Q: What are the starting sequences?

A: The target, a gamma-glutamylcyclotransferase family protein from Verrucomicrobiaceae, is: MKSPQQVLVFVYGTLKRGLENGHYLTGQKFLGEARTQPLYRMASFGGYPGMYPVSESESENGLAIHGEVWSIDETTRARLDLLEDLAVGLYTFDPVKLAPPFDTVEVHAYFYAWPIQNRPDAGDHWPPA

The starting minibinder is: RERERERERRRIRREIRRVIRRVMKILLQRREEFKELLEEEDFEENEEFREIFEEFDEIFEEVFTSFQEALRKMGVKYA

Folding the sequences together gives this model.
């Protein structure tokens, strides 16, 4: 009998423990708090964030985004893909570069993929302090 | 009565969200096609066409911002 496929996900917004969508991770395995390498930023959309990688021309402006790493099963992954509107490309599910101790394993995150334009910066924590 | 109106409002909200998302996906695809056109030699060297694209690009971004705000006002939360 094959083990169910598991994937590691870094969550940084409403999917974090205690926030609005944290219930999507019920029954999944919390592995710990984590931070990204300083390669990303977050935009605010009022009630939720969108993380995106900085371009090479903006590399010195990247932040280490705070979040959580979870191990999730295929069913949960499918539910999150629906939540994040992957079908229309609003978010994408791609590898994220994390700081130790999660720098030695492959972890994915939901990256905001639509235009950012002049959205307010959300800093390195969601929700903002 | 009140329950029927509430169910109808929820159904209408879902349909409006579906339409907004579909339109935004189409706009993103057309914006990419426009960018590819500007990479062609005839358009790359033509300053008038570059100015037209910049105006179009501003319009695309304004429309995206408006639609994203509409989704937010309807209570959609991500990430």
């Amino acid at each position: 009998m094959k083990s169910p496929q598991q994937v590691l996900v870094f969550v940084y917004g409403t999917l974090k423990r205690g926030l609005e969508n944290g219930h999507y991770l019920t029954g999944q395995k919390f592995l710990g708090e984590a931070r990204t390498q300083p390669l990303y930023r977050m935009a605010s959309f009022g009630g939720y964030p969108g993380m995106y990688p900085v371009s090479e021309s903006e590399s010195e402006n990247g932040l280490a985004i705070h979040g959580e790493v979870w191990s999730i099963d295929e069913t949960t992954r499918a539910r999150l893909d629906l939540l994040e509107d992957l079908a229309v490309g609003l978010y994408t599910f791609d590898p994220v570069k994390l700081a130790p101790p999660f720098d030695t394993v492959e972890v994915h995150a939901y990256f905001y993929a639509w235009p950012i334009q002049n959205r307010p910066d959300a800093g390195d924590h969601w929700p903002p302090a | 009565r009140e329950r029927e109106r509430e169910r109808e409002r929820r159904r209408i909200r879902r349909e409006i969200r579906r339409v907004i998302r579909r339109v935004m996906k189409i706009l993103l695809q057309r914006r990419e096609e426009f960018k590819e056109l500007l990479e062609e030699e005839d358009f790359e060297e033509n300053e008038e066409f570059r100015e037209i694209f910049e105006e179009f690009d501003e319009i695309f971004e304004e429309v995206f911002t408006s639609f994203q705000e509409a989704l937010r006002k309807m209570g959609v939360k991500y990430a």

Q: What is the site like?

A: It is mostly target loops, including Tyr12 to Leu15, Phe45 to Tyr48 and Trp114 to Arg119, with acidic residues at Glu20, Glu84 and Asp85. All structures and binding outcomes here are computed, not measured.

Q: What do Lys25Ala in the binder's first helix and Arg72Gly in its second do?

A: They are predicted to be harmless. Neither this design nor the start docks convincingly, so there are no contacts to compare, and the start remains the baseline.

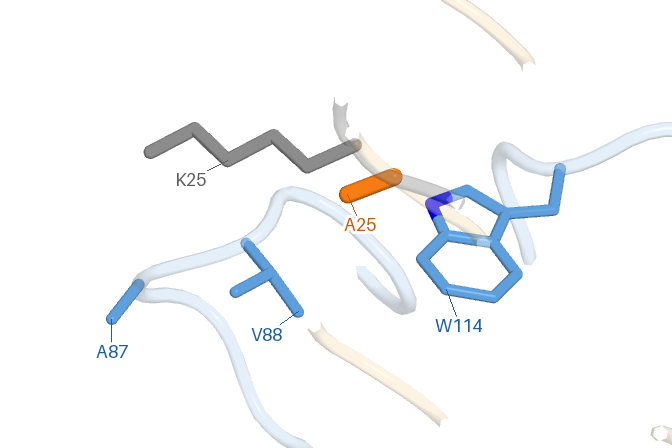
Lys25Ala near target Val88 and Trp114, with the old side chain gray, the new one orange and target residues blue. In every panel, a dashed line is a polar contact in that particular model; only those that persist from model to model count as bonds in the text.

Q: And Met24Leu with Leu28Phe, in the first helix?

A: This pair is also predicted to be harmless. Both positions stay hydrophobic, placement stays uncertain, and the baseline stands.

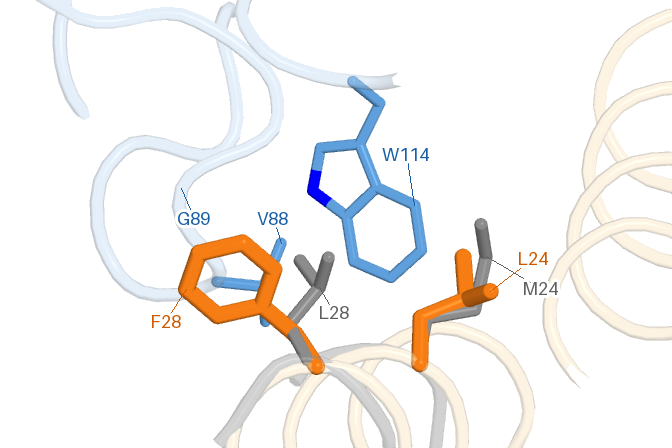
Met24Leu and Leu28Phe near target Val88 and Trp114.

Q: What about Phe64Met and Thr65Ser in the second helix, with Tyr78Ser in the tail?

A: The predicted effect is harmful, so they are dropped. Aromatic rings are removed, but without a reliable pose, contacts cannot explain why.

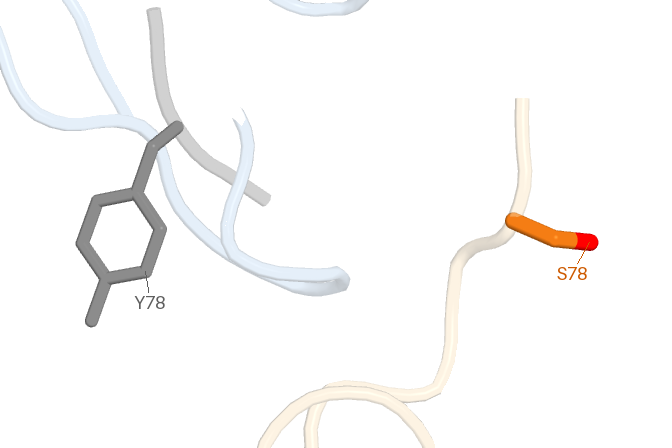
Tyr78Ser, with no target residue close enough to draw.

Q: How do Arg21Lys in the first helix and Lys77Arg in the tail fare?

A: They are predicted to be helpful and become the baseline. A well-defined pose appears, with salt bridges from Lys21 to target Asp85 and from Arg77 to target Glu20. Both swaps preserve charge, so side-chain geometry may matter, though neither can be credited alone.

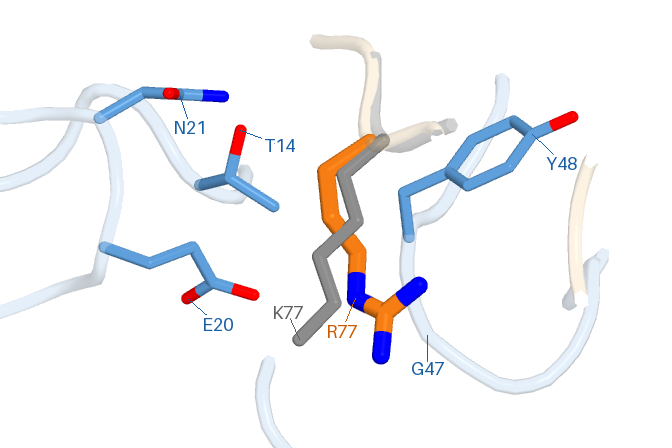
Lys77Arg near target Glu20, Asn21 and Gly47.

Q: What of Arg31Lys in the first helix with Tyr78Glu?

A: The prediction is strongly harmful, with no dependable pose. Arg31 has no lasting target contact, whereas Tyr78 nestles against target Tyr48, Leu83, Leu90 and Tyr91 and hydrogen-bonds to Asp85. Glutamate probably suits that hydrophobic, acid-edged pocket poorly.

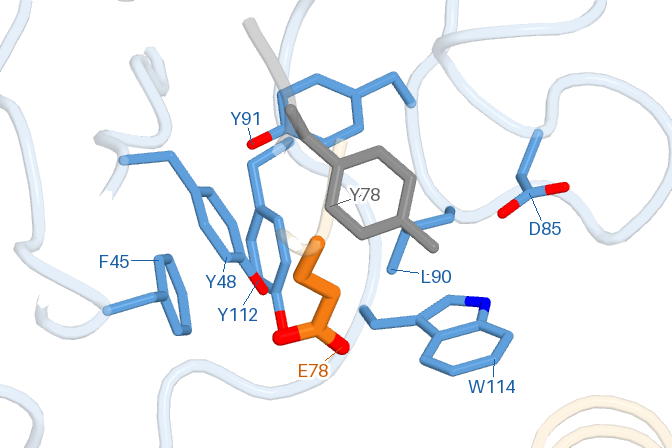
Tyr78Glu among target Tyr48, Asp85, Leu90 and Tyr91.

Q: And Leu28His with Ala79Tyr, at the binder's last residue?

A: These are predicted to be very harmful, leaving the docking uncertain. Baseline Leu28 rests on target Trp114 and Pro115, while Ala79 hydrogen-bonds to the target backbone at Gly13, Thr14 and Leu15. Histidine may be too polar, or tyrosine too bulky.

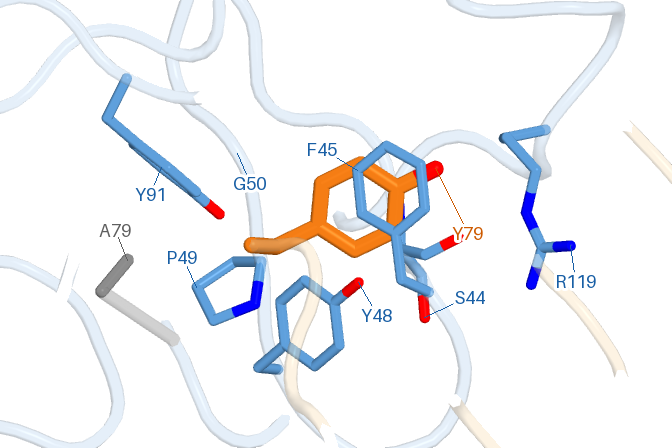
Ala79Tyr near target Phe45, Pro49 and Tyr91.

Q: What happens with Gln68Tyr in the second helix and Arg77Lys?

A: They are predicted to be markedly harmful, and the pose dissolves. Gln68 hydrogen-bonds to target Tyr112, which a large ring might prevent. Lysine restores the starting residue at 77 and may reach target Glu20 less well.

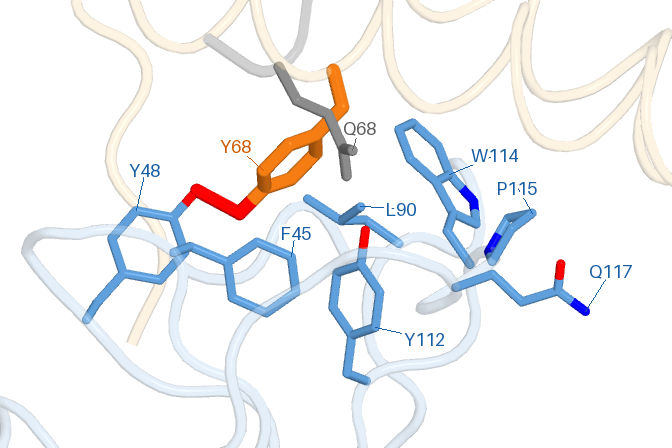
Gln68Tyr near target Phe45, Tyr112 and Trp114.

Q: Suppose Gln68Tyr comes with Glu61Met and Phe64Asn, in the same helix?

A: That design is predicted to be harmful, again without clear placement. Besides changing Gln68, it removes Glu61's hydrogen bond to target Gln117 and Phe64's packing on target Trp114 and Pro115. Any of these could contribute.

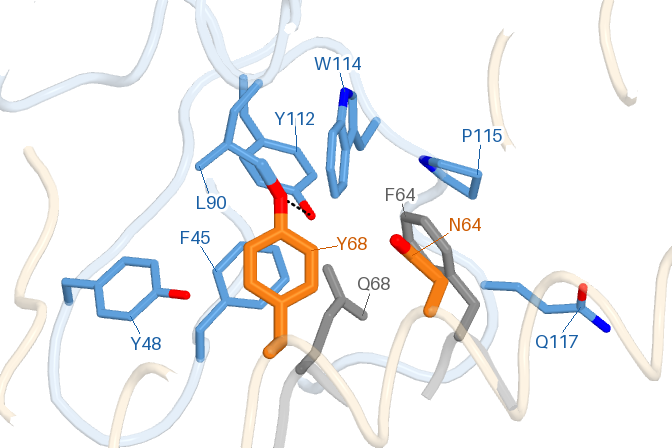
Gln68Tyr and Phe64Asn near target Tyr112, Trp114 and Pro115.

Q: How about Phe64Arg with Arg77Ser?

A: The predicted result is severely harmful, with no settled pose. Arginine puts charge where a ring covers target Trp114 and Pro115, and serine cannot form a salt bridge with target Glu20. The baseline holds.

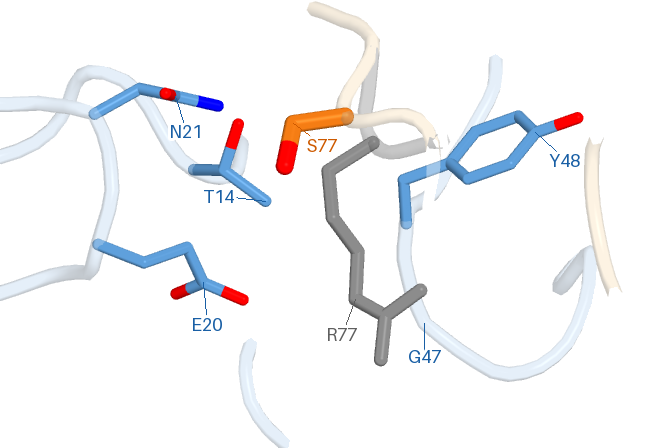
Arg77Ser near target Glu20 and Gly47.

Q: What do Glu61His and Glu69Asp, in the second helix, do?

A: They are predicted to be helpful and are carried forward. His61 keeps the hydrogen bond to target Gln117 and adds packing there. Where Glu69 only grazes target Arg119, the shorter Asp69 forms a salt bridge. Gln68 and Arg72 also engage target Phe45, although Arg77 loses its salt bridge.

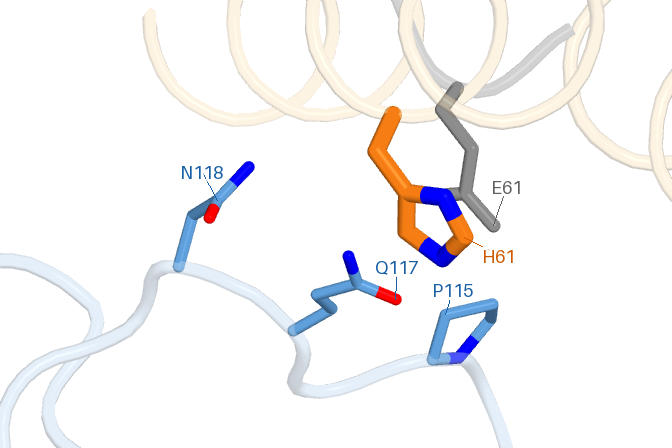
Glu61His beside target Pro115, Gln117 and Asn118.

Q: And His61Phe with Arg72Glu?

A: This pair is predicted to be very helpful and joins the baseline. Phe61 gives up the hydrogen bond but lies against target Pro115 as well as Gln117, a plausible home for a nonpolar ring. At 72, a hydrogen bond to the target's Phe45 backbone gives way to one at Gly47, plus packing on Tyr48. Thr65 and Gln68 gain hydrogen bonds to the target backbone, and Val76 meets target Tyr48, suggesting a closer fit overall.

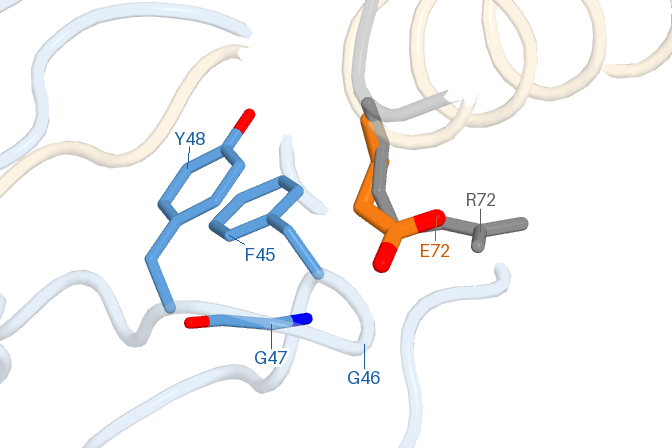
Arg72Glu beside target Phe45, Gly46, Gly47 and Tyr48.

Q: What about Leu28Phe with Glu72Trp?

A: They are predicted to be strongly harmful and are discarded. Phe28 still touches target Trp114 and Pro115, and Trp72 still touches target Gly46 and Tyr48, but the bond to Gly47 disappears. So do those new Thr65, Gln68 and Val76 contacts, perhaps because extra bulk displaces the helix.

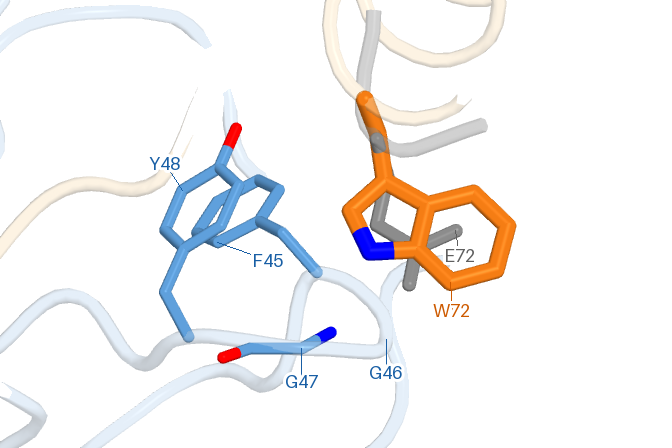
Glu72Trp beside target Gly46, Gly47 and Tyr48.

Q: And Leu28Thr with Tyr78Phe?

A: The prediction is very harmful, with no trustworthy pose. Threonine offers target Trp114 less hydrophobic surface, and phenylalanine lacks the hydroxyl for bonding to target Asp85. Either loss could be responsible.

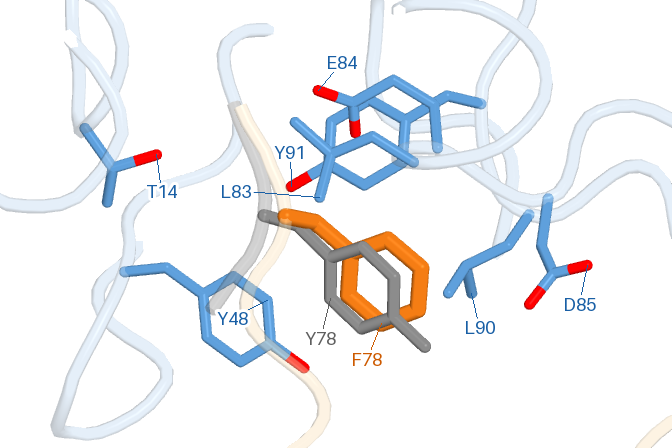
Tyr78Phe among target Tyr48, Asp85 and Tyr91.

Q: How does the tail take Arg77Phe with Ala79Lys?

A: These mutations are predicted to be harmful and are not kept. Arg77, which again pairs with target Glu20 in the baseline, gives way to a ring lying on target Trp114. Lys79 gains a salt bridge to target Glu84 but loses alanine's backbone bonds to target Gly13 through Leu15. The tail seems to be dislodged.

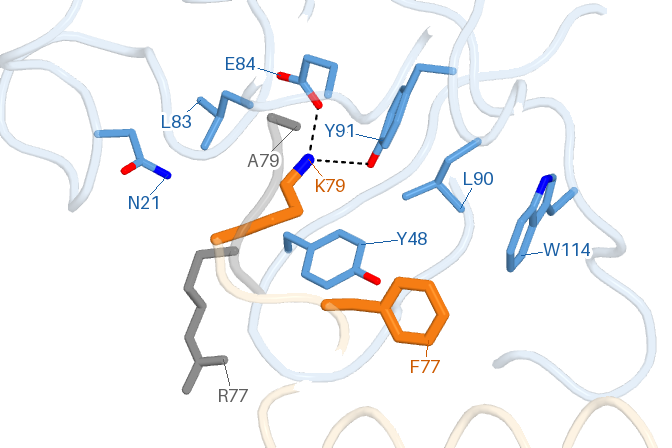
Arg77Phe and Ala79Lys near target Tyr48, Glu84 and Trp114.

Q: What of Asn46Asp in a binder loop, with Thr65Ser and Met74Leu in the second helix?

A: Together they are predicted to be helpful, making a new baseline. Position 65 trades a hydrogen bond with the target's Gln117 backbone for bonds with Arg119, and Phe61's backbone now bonds to target Asn118. Binder positions 46 and 74 make no persistent target contact before or after. Serine is thus a plausible cause, but it is not isolated.

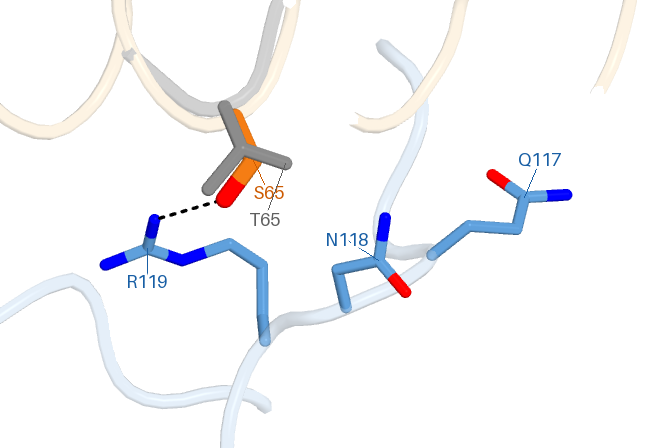
Thr65Ser beside target Gln117, Asn118 and Arg119.

Q: And Lys25Ala with Val76Ala in the tail?

A: They are predicted to be harmless, and the baseline stays. Ala25 still touches target Trp114 but loses lysine's hydrogen bond to the target's Val88 backbone. Ala76 only brushes target Tyr48, and Tyr78 loses its bond to target Asp85. Those contacts appear dispensable here.

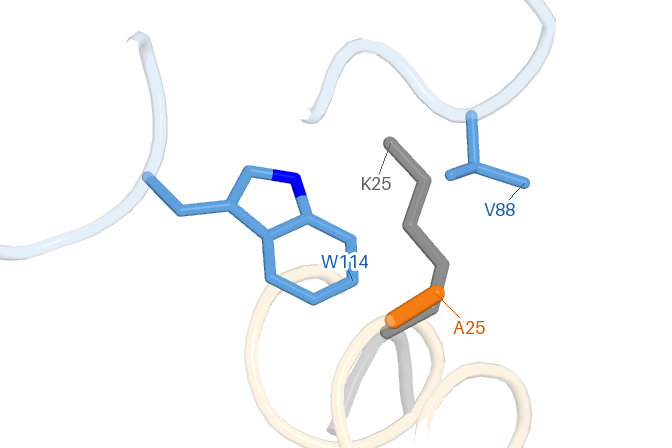
Lys25Ala near target Val88 and Trp114.

Q: Which design is best overall?

A: The one carrying Arg21Lys, Asn46Asp, Glu61Phe, Thr65Ser, Glu69Asp, Arg72Glu, Met74Leu and Lys77Arg is predicted to be far better than the start, with a well-defined interface: RERERERERRRIRREIRRVIKRVMKILLQRREEFKELLEEEDFEEDEEFREIFEEFDEIFFEVFSSFQDALEKLGVRYA

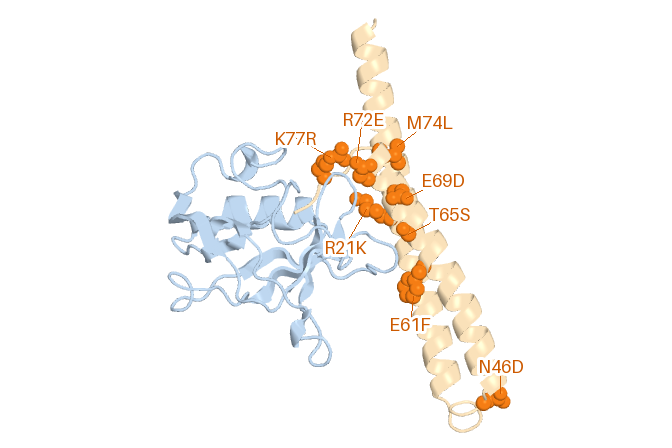
The final complex, with the target pale blue, the binder pale orange and side chains that differ from the start as orange spheres.

Q: What does this target want from a binder?

A: The predictions favor a tail of Arg77, Tyr78 and Ala79: a positive charge for target Glu20, an aromatic ring for the pocket by target Tyr48 and Tyr91, and a small last residue whose backbone meets target Gly13 to Leu15.

They also favor hydrophobic Met24, Leu28, Phe61 and Phe64 over target Trp114 and Pro115. Around these, Lys21 and Asp69 complement target Asp85 and Arg119, while Ser65, Gln68 and Glu72 supply hydrogen bonds. Binder positions 25 and 76 tolerate alanine.

Since mutations always come in groups, individual effects are inferred. With that caveat, the predictions argue against polar residues at binder positions 28 and 64, bulky rings at 68 and 72, large side chains at 79, and replacing Arg77 or Tyr78.